# Reshaping a nanobody against the N-terminal acetyltransferase NatA

Target, eukaryotic NatA: MNIRNARPEDLMNMQHCNLLCLPENYQMKYYFYHGLSWPQLSYIAEDENGKIVGYVLAKMEEDPDDVPHGHITSLAVKRSHRRLGLAQKLMDQASRAMIENFNAKYVSLHVRKRCPSTMQMGRMPMP

Starting nanobody: QVQLQESGGGLVQPGGSLRLSCAASGLTISDANGSWYRQAPGKERELVATTYGKSDYIQYADSVKGRFTISRDNAKNTVSLQMNSLKPEDTAVYYCNLWTVKRGKLLDYWGQGTQVTVSS

The predicted pose of the binder on its target:
């Protein structure tokens, strides 16, 4: 199991992974926007064959009345690889990257998913 | 409040050129992404090109690569599409789309469309 930074060629496979969890998916431009605008903040989990089994898609938010903060836009782990702590590992990696690259003070997330691990909007303390 | 004004469409002969322009108000394009779509009669709307606000990466449909150039001018708050070596199959209504994502929500604005006709 390997967690690494997402590359542009991974973005199509991230969308495909999300299709397995959701009936409707965002257009590829949505994935490219996040991955190209904040290349430091998106991560994938791969199995031993290099197949994507999970991902995190994140961005920095620009609110003039708030401290620097990030947002986890999408987080998915394939059903076959759940309950292995991958979702938490992916979130932790993105959160560390937000601190290190953008001086983030907190992370918010609002994930509307049909998968069992759907999370509601909230703030997460930074590690 | 957000308004998009498209211009530059028209009738042109094959091999000719047109430049489409999309001027925005109520939205700063440096914080947004710009796309051009087109729709020919009886066909589904298709993506032509995308420019991103926070990256210099540019996407084109395969059918227009090498002939079309998307660009942005942050000072004029415009996104443009330079169309060279035009073919009859480029005939369509072209739509400007300005979009961004805020807290997981797509914010999405469309122009009214401008007709491009490539005909002898």
């Amino acid at each position: 199991m390997n967690i690494r930074n997402a590359r542009p060629e991974d973005l199509m496979n991230m969308q495909h992974c999300n299709l397995l969890c959701l009936p409707e998916n965002y257009q590829m431009k949505y994935y490219f926007y996040h991955g190209l605008s904040w290349p430091q903040l998106s991560y994938i989990a791969e199995d031993e064959n290099g197949k994507i089994v999970g991902y995190v898609l994140a961005k920095m938010e620009e609110d003039p009345d708030d401290v620097p903060h990030g947002h986890i836009t999408s987080l998915a782990v394939k059903r076959s690889h759940r309950r292995l702590g991958l979702a938490q590992k992916l979130m932790d990696q993105a959160s560390r990257a937000m601190i290190e690259n953008f001086n983030a003070k907190y992370v918010s997330l609002h994930v509307r998913k049909r998968c069992p691990s759907t999370m509601q909007m909230g703030r997460m303390p930074m590690p | 409040q957000v308004q998009l004004q498209e211009s530059g469409g028209g009738l042109v002969q094959p091999g000719g050129s047109l430049r489409l322009s999309c001027a925005a108000s109520g939205l700063t394009i440096s914080d947004a992404n710009g796309s051009w779509y087109r729709q020919a009669p009886g066909k589904e709307r298709e993506l032509v090109a995308t420019t991103y606000g926070k990256s210099d990466y540019i996407q084109y449909a395969d059918s227009v690569k090498g002939r079309f150039t998307i660009s942005r001018d942050n000072a004029k708050n415009t996104v443009s599409l330079q169309m060279n070596s035009l073919k009859p199959e480029d005939t369509a209504v072209y739509y400007c789309n300005l979009w961004t994502v805020k807290r997981g929500k797509l914010l999405d604005y469309w122009g009214q469309g401008t007709q491009v006709t490539v005909s002898s």

Every structure and binding outcome here is a computed prediction, and none has been measured in an experiment.

## CDR2 and the neighbouring loops

The first candidate makes two substitutions in the nanobody's second binding loop, CDR2: S55L and Y57F (numbered sequentially along the chain). The starting design, our current lead, has no reliable placement on NatA, so neither Ser55 nor Tyr57 has known partners. The variant is predicted to be the weaker binder. Trading two hydroxyl-bearing side chains for greasier ones leaves the placement unresolved.

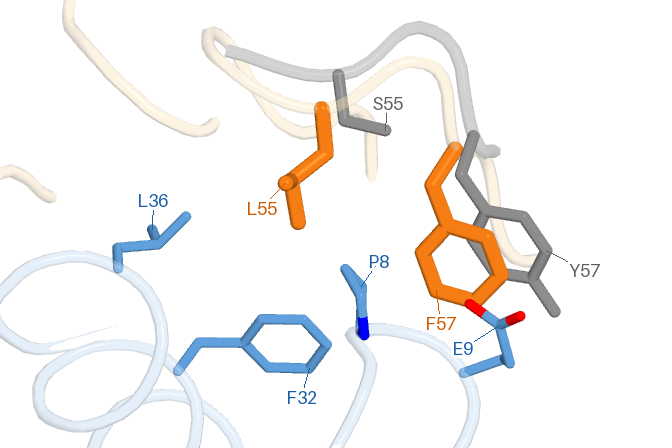
Y57F and S55L near target Pro8, Glu9, Phe32 and Leu36, with the old binder overlaid on the new pose, old side chains in gray, new ones in orange and target residues in blue. Each close-up shows one of several predicted models, with close polar atoms joined by dashes; the description keeps to bonds found in a majority of the models.

S55E puts a negative charge in place of the same small serine. In the model, this binder sticks less well than the current lead. It has no dependable position either, so contacts cannot explain the drop.

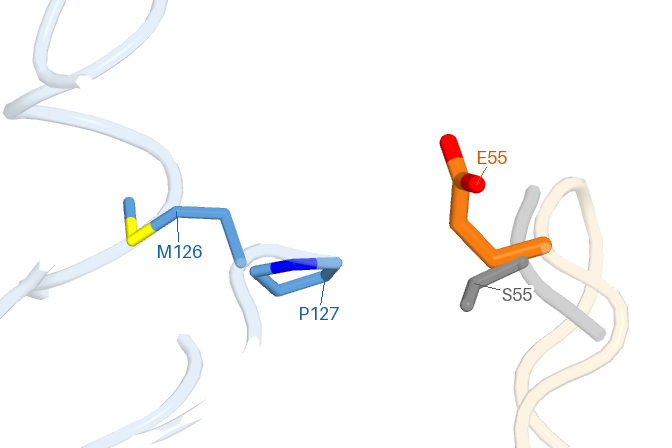
S55E near target Met126 and Pro127, with the old binder overlaid on the new pose.

Next, N33D turns the binder's Asn33, in CDR1, into an acid, while S55G removes the serine side chain. This candidate is expected to bind less avidly than the current lead. Where it sits remains uncertain.

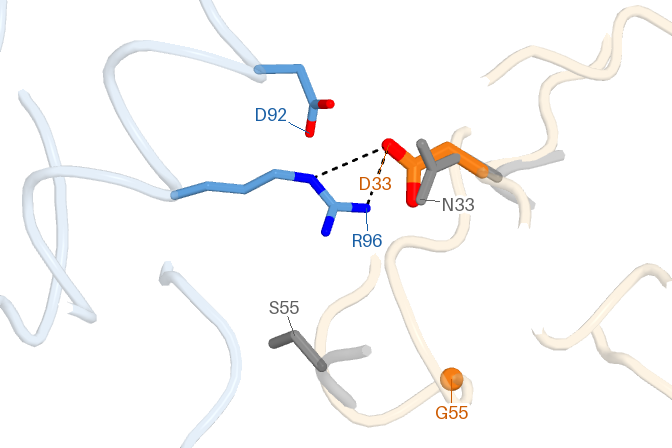
N33D and S55G near target Asp92 and Arg96, with the old binder overlaid on the new pose.

Y57V exchanges the CDR2 tyrosine for a short, branched side chain. The variant comes out as the weaker binder in the prediction. The ring may be useful, though no trustworthy pose shows how.

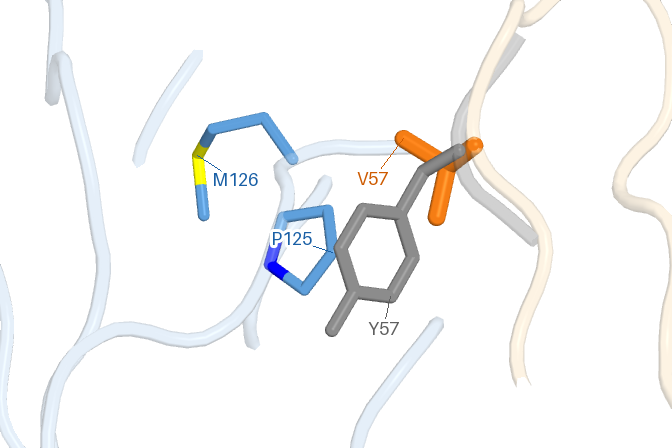
Y57V near target Pro125 and Met126, with the old binder overlaid on the new pose.

Q59E adds an acid to CDR2, and W99Y gives CDR3 a smaller aromatic ring. Neither original residue has an established contact. The binder bearing both is predicted to stick worse than the current lead, and it finds no clear site.

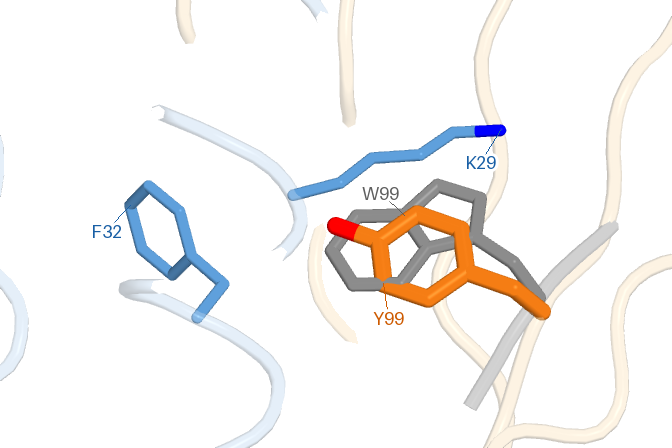
W99Y near target Lys29 and Phe32, with the old binder overlaid on the new pose.

S35M in CDR1 and S55I in CDR2 replace two serines with larger hydrophobic residues. The computed binding is less avid than the current lead's, and the pose stays unsettled. Leucine, glutamate, glycine and isoleucine at position 55 have now all accompanied a decline, although only glutamate is tested alone.

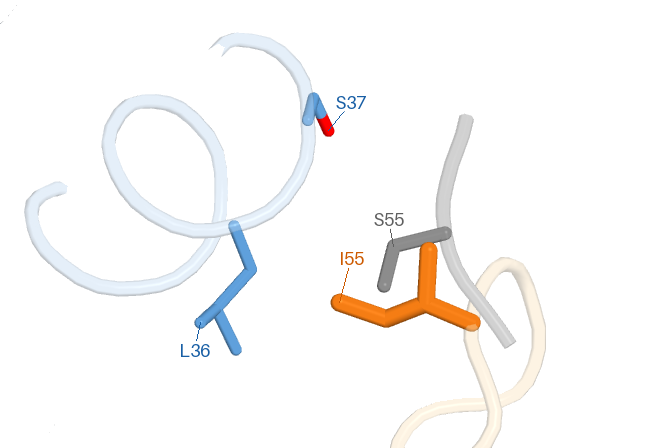
S55I near target Leu36 and Ser37.

S35N swaps the CDR1 serine for an amide, while Y52F takes the hydroxyl off Tyr52 in CDR2. The result is modelled as the weaker binder. With no credible geometry before or after, the cause is unknown.

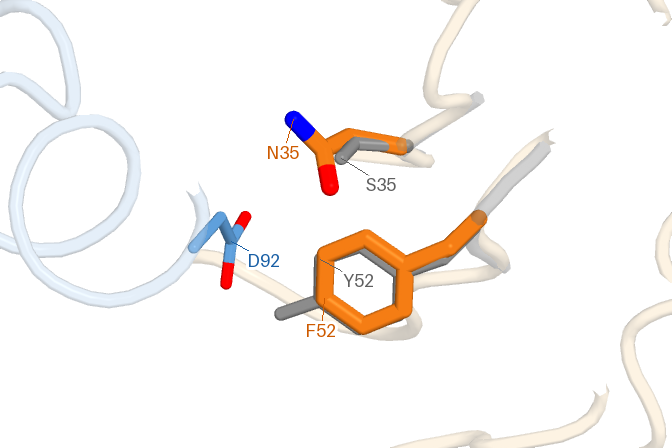
Y52F and S35N near target Asp92, with the old binder overlaid on the new pose.

## Along CDR3

Y52F now comes with R103K, which keeps a positive charge in CDR3 but gives up arginine's flat guanidinium group. The prediction has this binder sticking less well than the current lead. Neither new residue acquires a reliable partner.

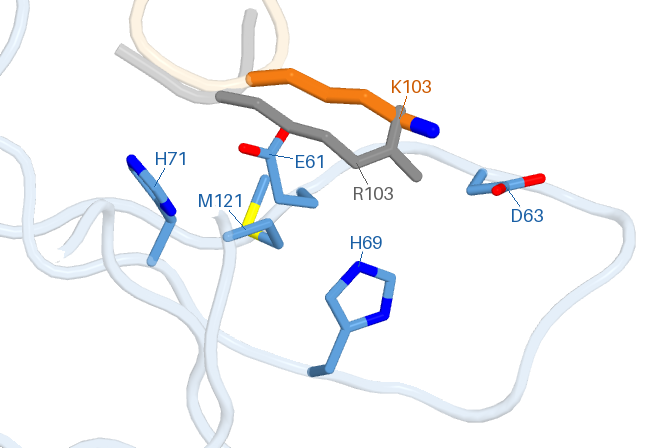
R103K near target Glu61, Asp63, His69, His71 and Met121.

T100W and K102Y put large rings in place of Thr100 and Lys102, whose partners are likewise undefined. This candidate is expected to bind less avidly than the current lead. Aromatics often anchor interfaces, but these produce no convincing pose.

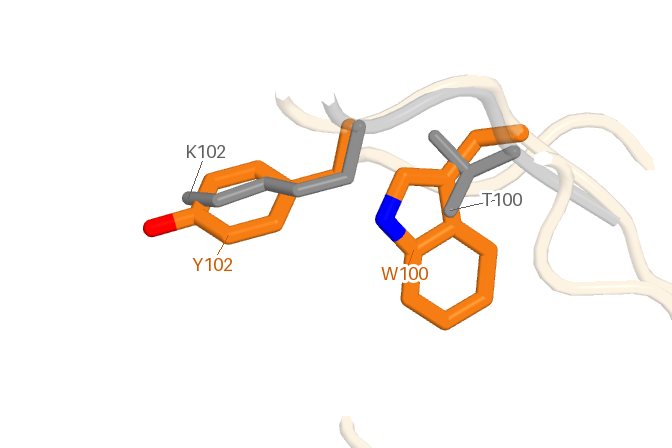
K102Y and T100W, with the old binder overlaid on the new pose and no target residue close enough to draw.

T100L replaces the threonine with a purely hydrophobic side chain, alongside R103K. The variant is the weaker binder by prediction, again with an uncertain placement. The current lead is still the starting sequence.

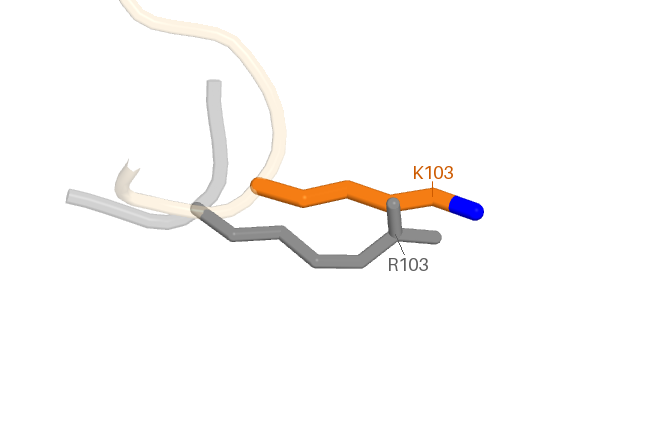
R103K, with the old binder overlaid on the new pose and no target residue close enough to draw.

## CDR1 and the base of CDR3

N33A trims the binder's Asn33, which has no assignable contact, to a methyl group. This binder is predicted to stick far better than the current lead and takes its place.

There is now a pose to read, with the nanobody against the target helix carrying Lys29, Phe32 and Tyr33. The binder's Ala33 only grazes target Tyr33, so its own contact is unlikely to explain the gain. More plausibly, a small nonpolar residue lets the surrounding loops settle where asparagine, or the aspartate tried earlier, would crowd them or bury a polar group.

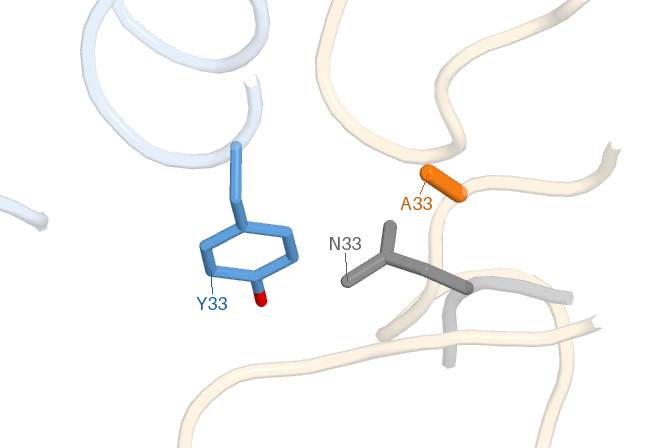
The binder's N33A substitution beside target Tyr33.

The next candidate combines A32L and W99E. The binder's Ala32 brushes target Tyr33, while its Trp99 lies against Lys29, Phe32 and Tyr33. Binding is expected to be far less avid than the current lead's. The defined pose disappears. Glutamate probably cannot replace the broad surface that tryptophan offers those rings, though leucine may also crowd the helix.

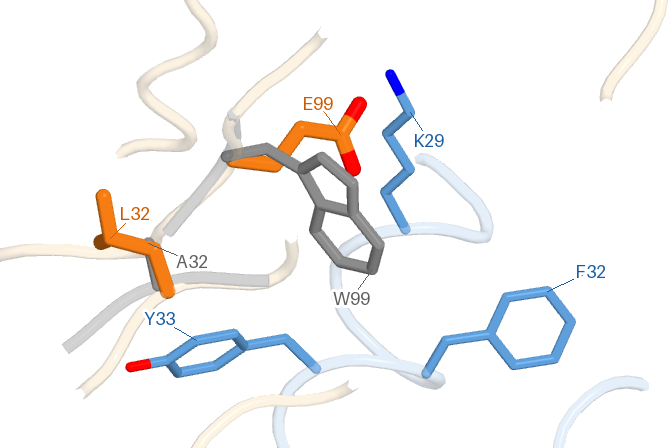
W99E and A32L with target Lys29, Phe32 and Tyr33, the variant overlaid on the earlier design's pose.

W99E is then paired with N97D, which changes a CDR3 asparagine that hydrogen-bonds to target Lys29. Built from the current lead, this variant is predicted to be much the weaker binder, and it too has no reliable placement. Two acids near a lysine might look attractive, but any charge pairing seems unable to repay the lost ring. W99E is the common suspect in these two candidates, although it is never tested alone.

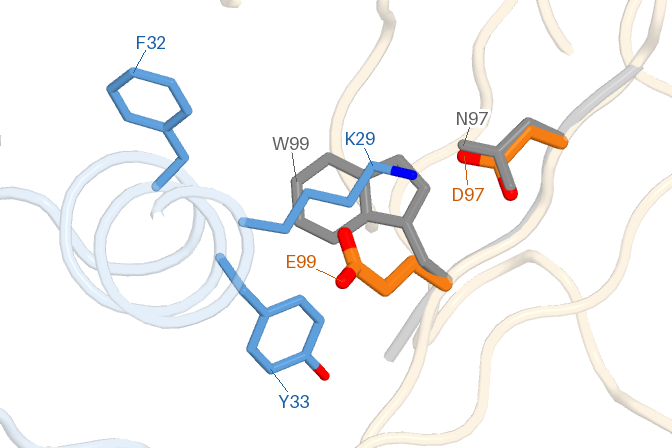
W99E and N97D with target Lys29, Phe32 and Tyr33, the variant overlaid on the earlier design's pose.

## The aromatic face of the target helix

G53P and V101F change two loops at once. The binder's Gly53, in CDR2, has no lasting contact, while Val101, in CDR3, rests against target Tyr30, Tyr33 and His34. The binder bearing both is modelled to stick better and becomes the current lead, keeping N33A.

Pro53 nestles against target Tyr33 and Ser37, with a backbone hydrogen bond to Ser37. Phe101 keeps valine's partners and also reaches Tyr26 and Lys29. Elsewhere, the binder's Tyr52 meets Tyr33, Leu106 shifts from Gln27 to Tyr26, Gly104 forms a backbone hydrogen bond to Tyr26, and Lys54 leaves Ser37. Proline may steady CDR2 while phenylalanine covers more of the ring-rich helix, but their contributions cannot be separated.

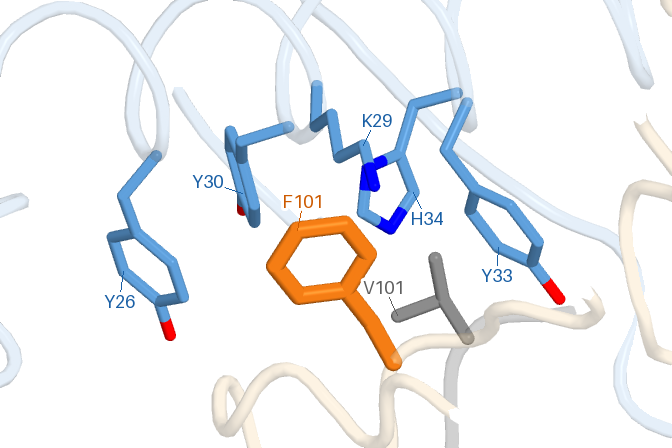
V101F among target Tyr26, Lys29, Tyr30, Tyr33 and His34.

Y52L and L106F remove a ring from CDR2 and add one to CDR3. The binder's Tyr52 touches target Phe32, Tyr33 and Leu36, and its Leu106 touches Tyr26 and Lys29. This candidate is expected to bind far less avidly than the current lead.

Leu52 keeps Phe32 and Leu36 but loses Tyr33, while Phe106 finds no new partners. The binder's Gln59 picks up Phe32, yet the backbone hydrogen bonds from Pro53 to Ser37 and Gly104 to Tyr26 both vanish. The lost ring, the added bulk or both may unseat the loops.

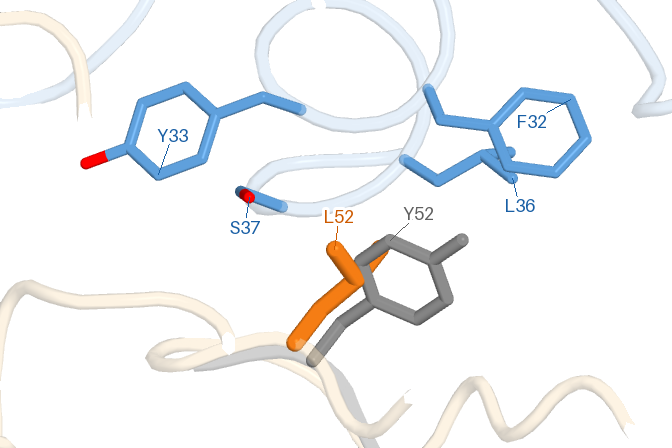
Y52L beside target Phe32, Tyr33, Leu36 and Ser37.

## The edge around Ser37 and Trp38

K54F comes together with L106I. The binder's Lys54 leans on target Trp38 and forms a salt bridge with Glu62, while Leu106 still meets Tyr26 and Lys29. The variant is predicted to be the stronger binder, so both substitutions join the current lead.

Phe54 gives up the salt bridge but spreads across Ser37, Trp38 and Glu62. Ile106 keeps leucine's partners. Target Tyr26 gains contact with the binder's Asp108 while losing Phe101 and the Gly104 hydrogen bond. An exposed salt bridge is often worth little because water competes for both charges, so a ring beside Trp38 may be the better bargain. Isoleucine could also contribute.

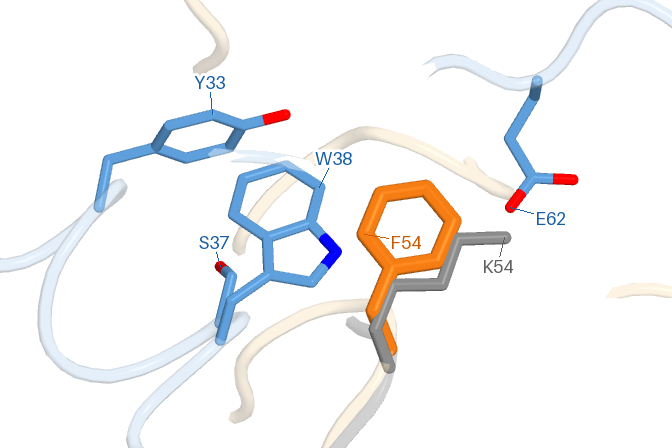
K54F near target Tyr33, Ser37, Trp38 and Glu62.

F54L alone replaces that ring, and its contacts with Ser37, Trp38 and Glu62, with a smaller hydrophobe. In the model, this binder sticks far worse than the current lead.

Leu54 touches only Trp38. The binder's Pro53 also loses its hydrogen bond to Ser37, and Ser55 comes away from target Pro39. Hydrophobicity alone appears insufficient here. Lysine and phenylalanine both reach Glu62, whereas leucine has neither the length and charge of one nor the broad face of the other.

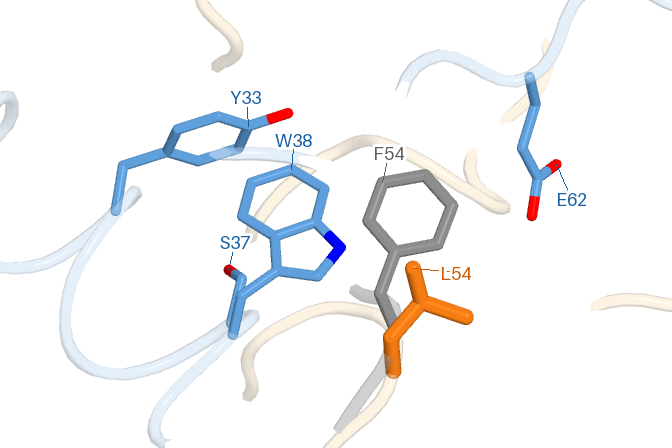
F54L near target Tyr33, Ser37, Trp38 and Glu62.

## The tip of CDR3

R103G and G104D remove a positive charge and add a negative one. The binder's Arg103 has no persistent partner, and Gly104 only skims target Arg112. The candidate is expected to bind about as avidly as the current lead, which stays in place.

Gly103 lightly touches target Tyr30, and Asp104 makes faint contact with Leu22, Tyr30, His110 and Lys113. No salt bridge forms, and this tip probably lies too loosely against the target to matter much.

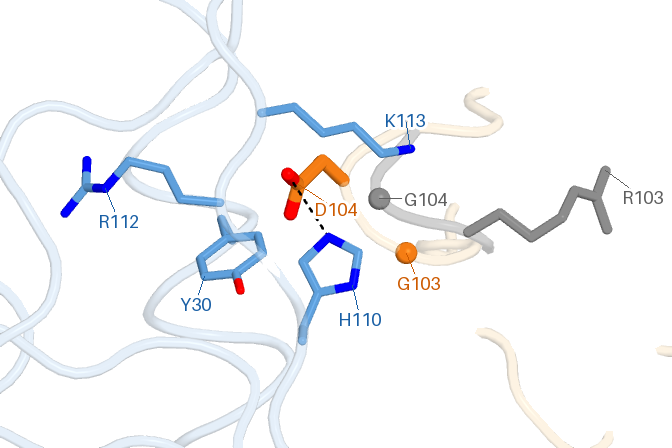
G104D and R103G near target Tyr30, His110, Arg112 and Lys113.

## The whole interface

The best design carries N33A, G53P, K54F, V101F and L106I. It is predicted to bind far better than the start, with a confidently modelled interface.

Final nanobody: QVQLQESGGGLVQPGGSLRLSCAASGLTISDAAGSWYRQAPGKERELVATTYPFSDYIQYADSVKGRFTISRDNAKNTVSLQMNSLKPEDTAVYYCNLWTFKRGKILDYWGQGTQVTVSS

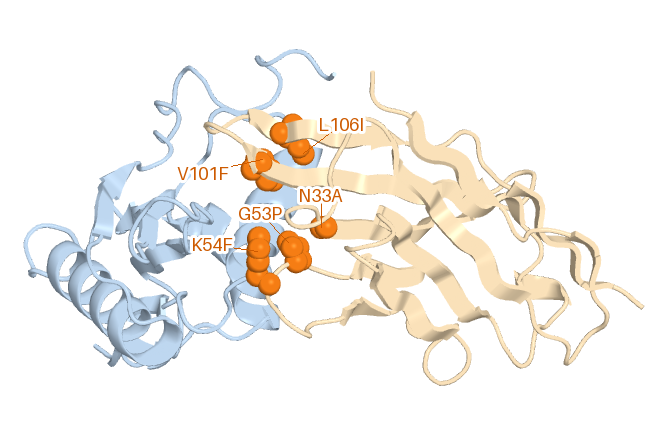
The final complex, with the target in pale blue, the binder in pale orange and side chains that differ from the start as orange spheres.

The predictions favor covering NatA's helical face from Tyr26 to Ser37, with Tyr33 at its centre. CDR3 does this with large rings: Trp99 against target Lys29 and Tyr33, and Phe101 against Leu22, Lys29, Tyr30, Tyr33 and His34. Ile106 supplies a branched hydrophobe beside Tyr26 and Lys29.

In CDR2, the favored arrangement has Tyr52 against target Phe32, Tyr33 and Leu36, a rigid Pro53 at Ser37, and an aromatic residue at 54 beside Trp38. Tyr57 extends the patch to Pro8 and Leu36. Position 33 in CDR1 does best small and nonpolar.

Polar groups complete the modelled fit. The binder's Thr100 and the backbone of Asp31 hydrogen-bond to target Tyr33, Ser55 to the Leu36 backbone, and Asn97 to Lys29. Asp108 pairs with Lys29 and hydrogen-bonds to Tyr26.

The clearest thing to avoid is shrinking Phe54 to leucine. Paired substitutions also caution against an acid at 99 and against combining leucine at 52 with phenylalanine at 106. Ser55 and Tyr57 look worth keeping, though they were tested only before a pose emerged, while changing the charges at 103 and 104 brings no clear predicted gain.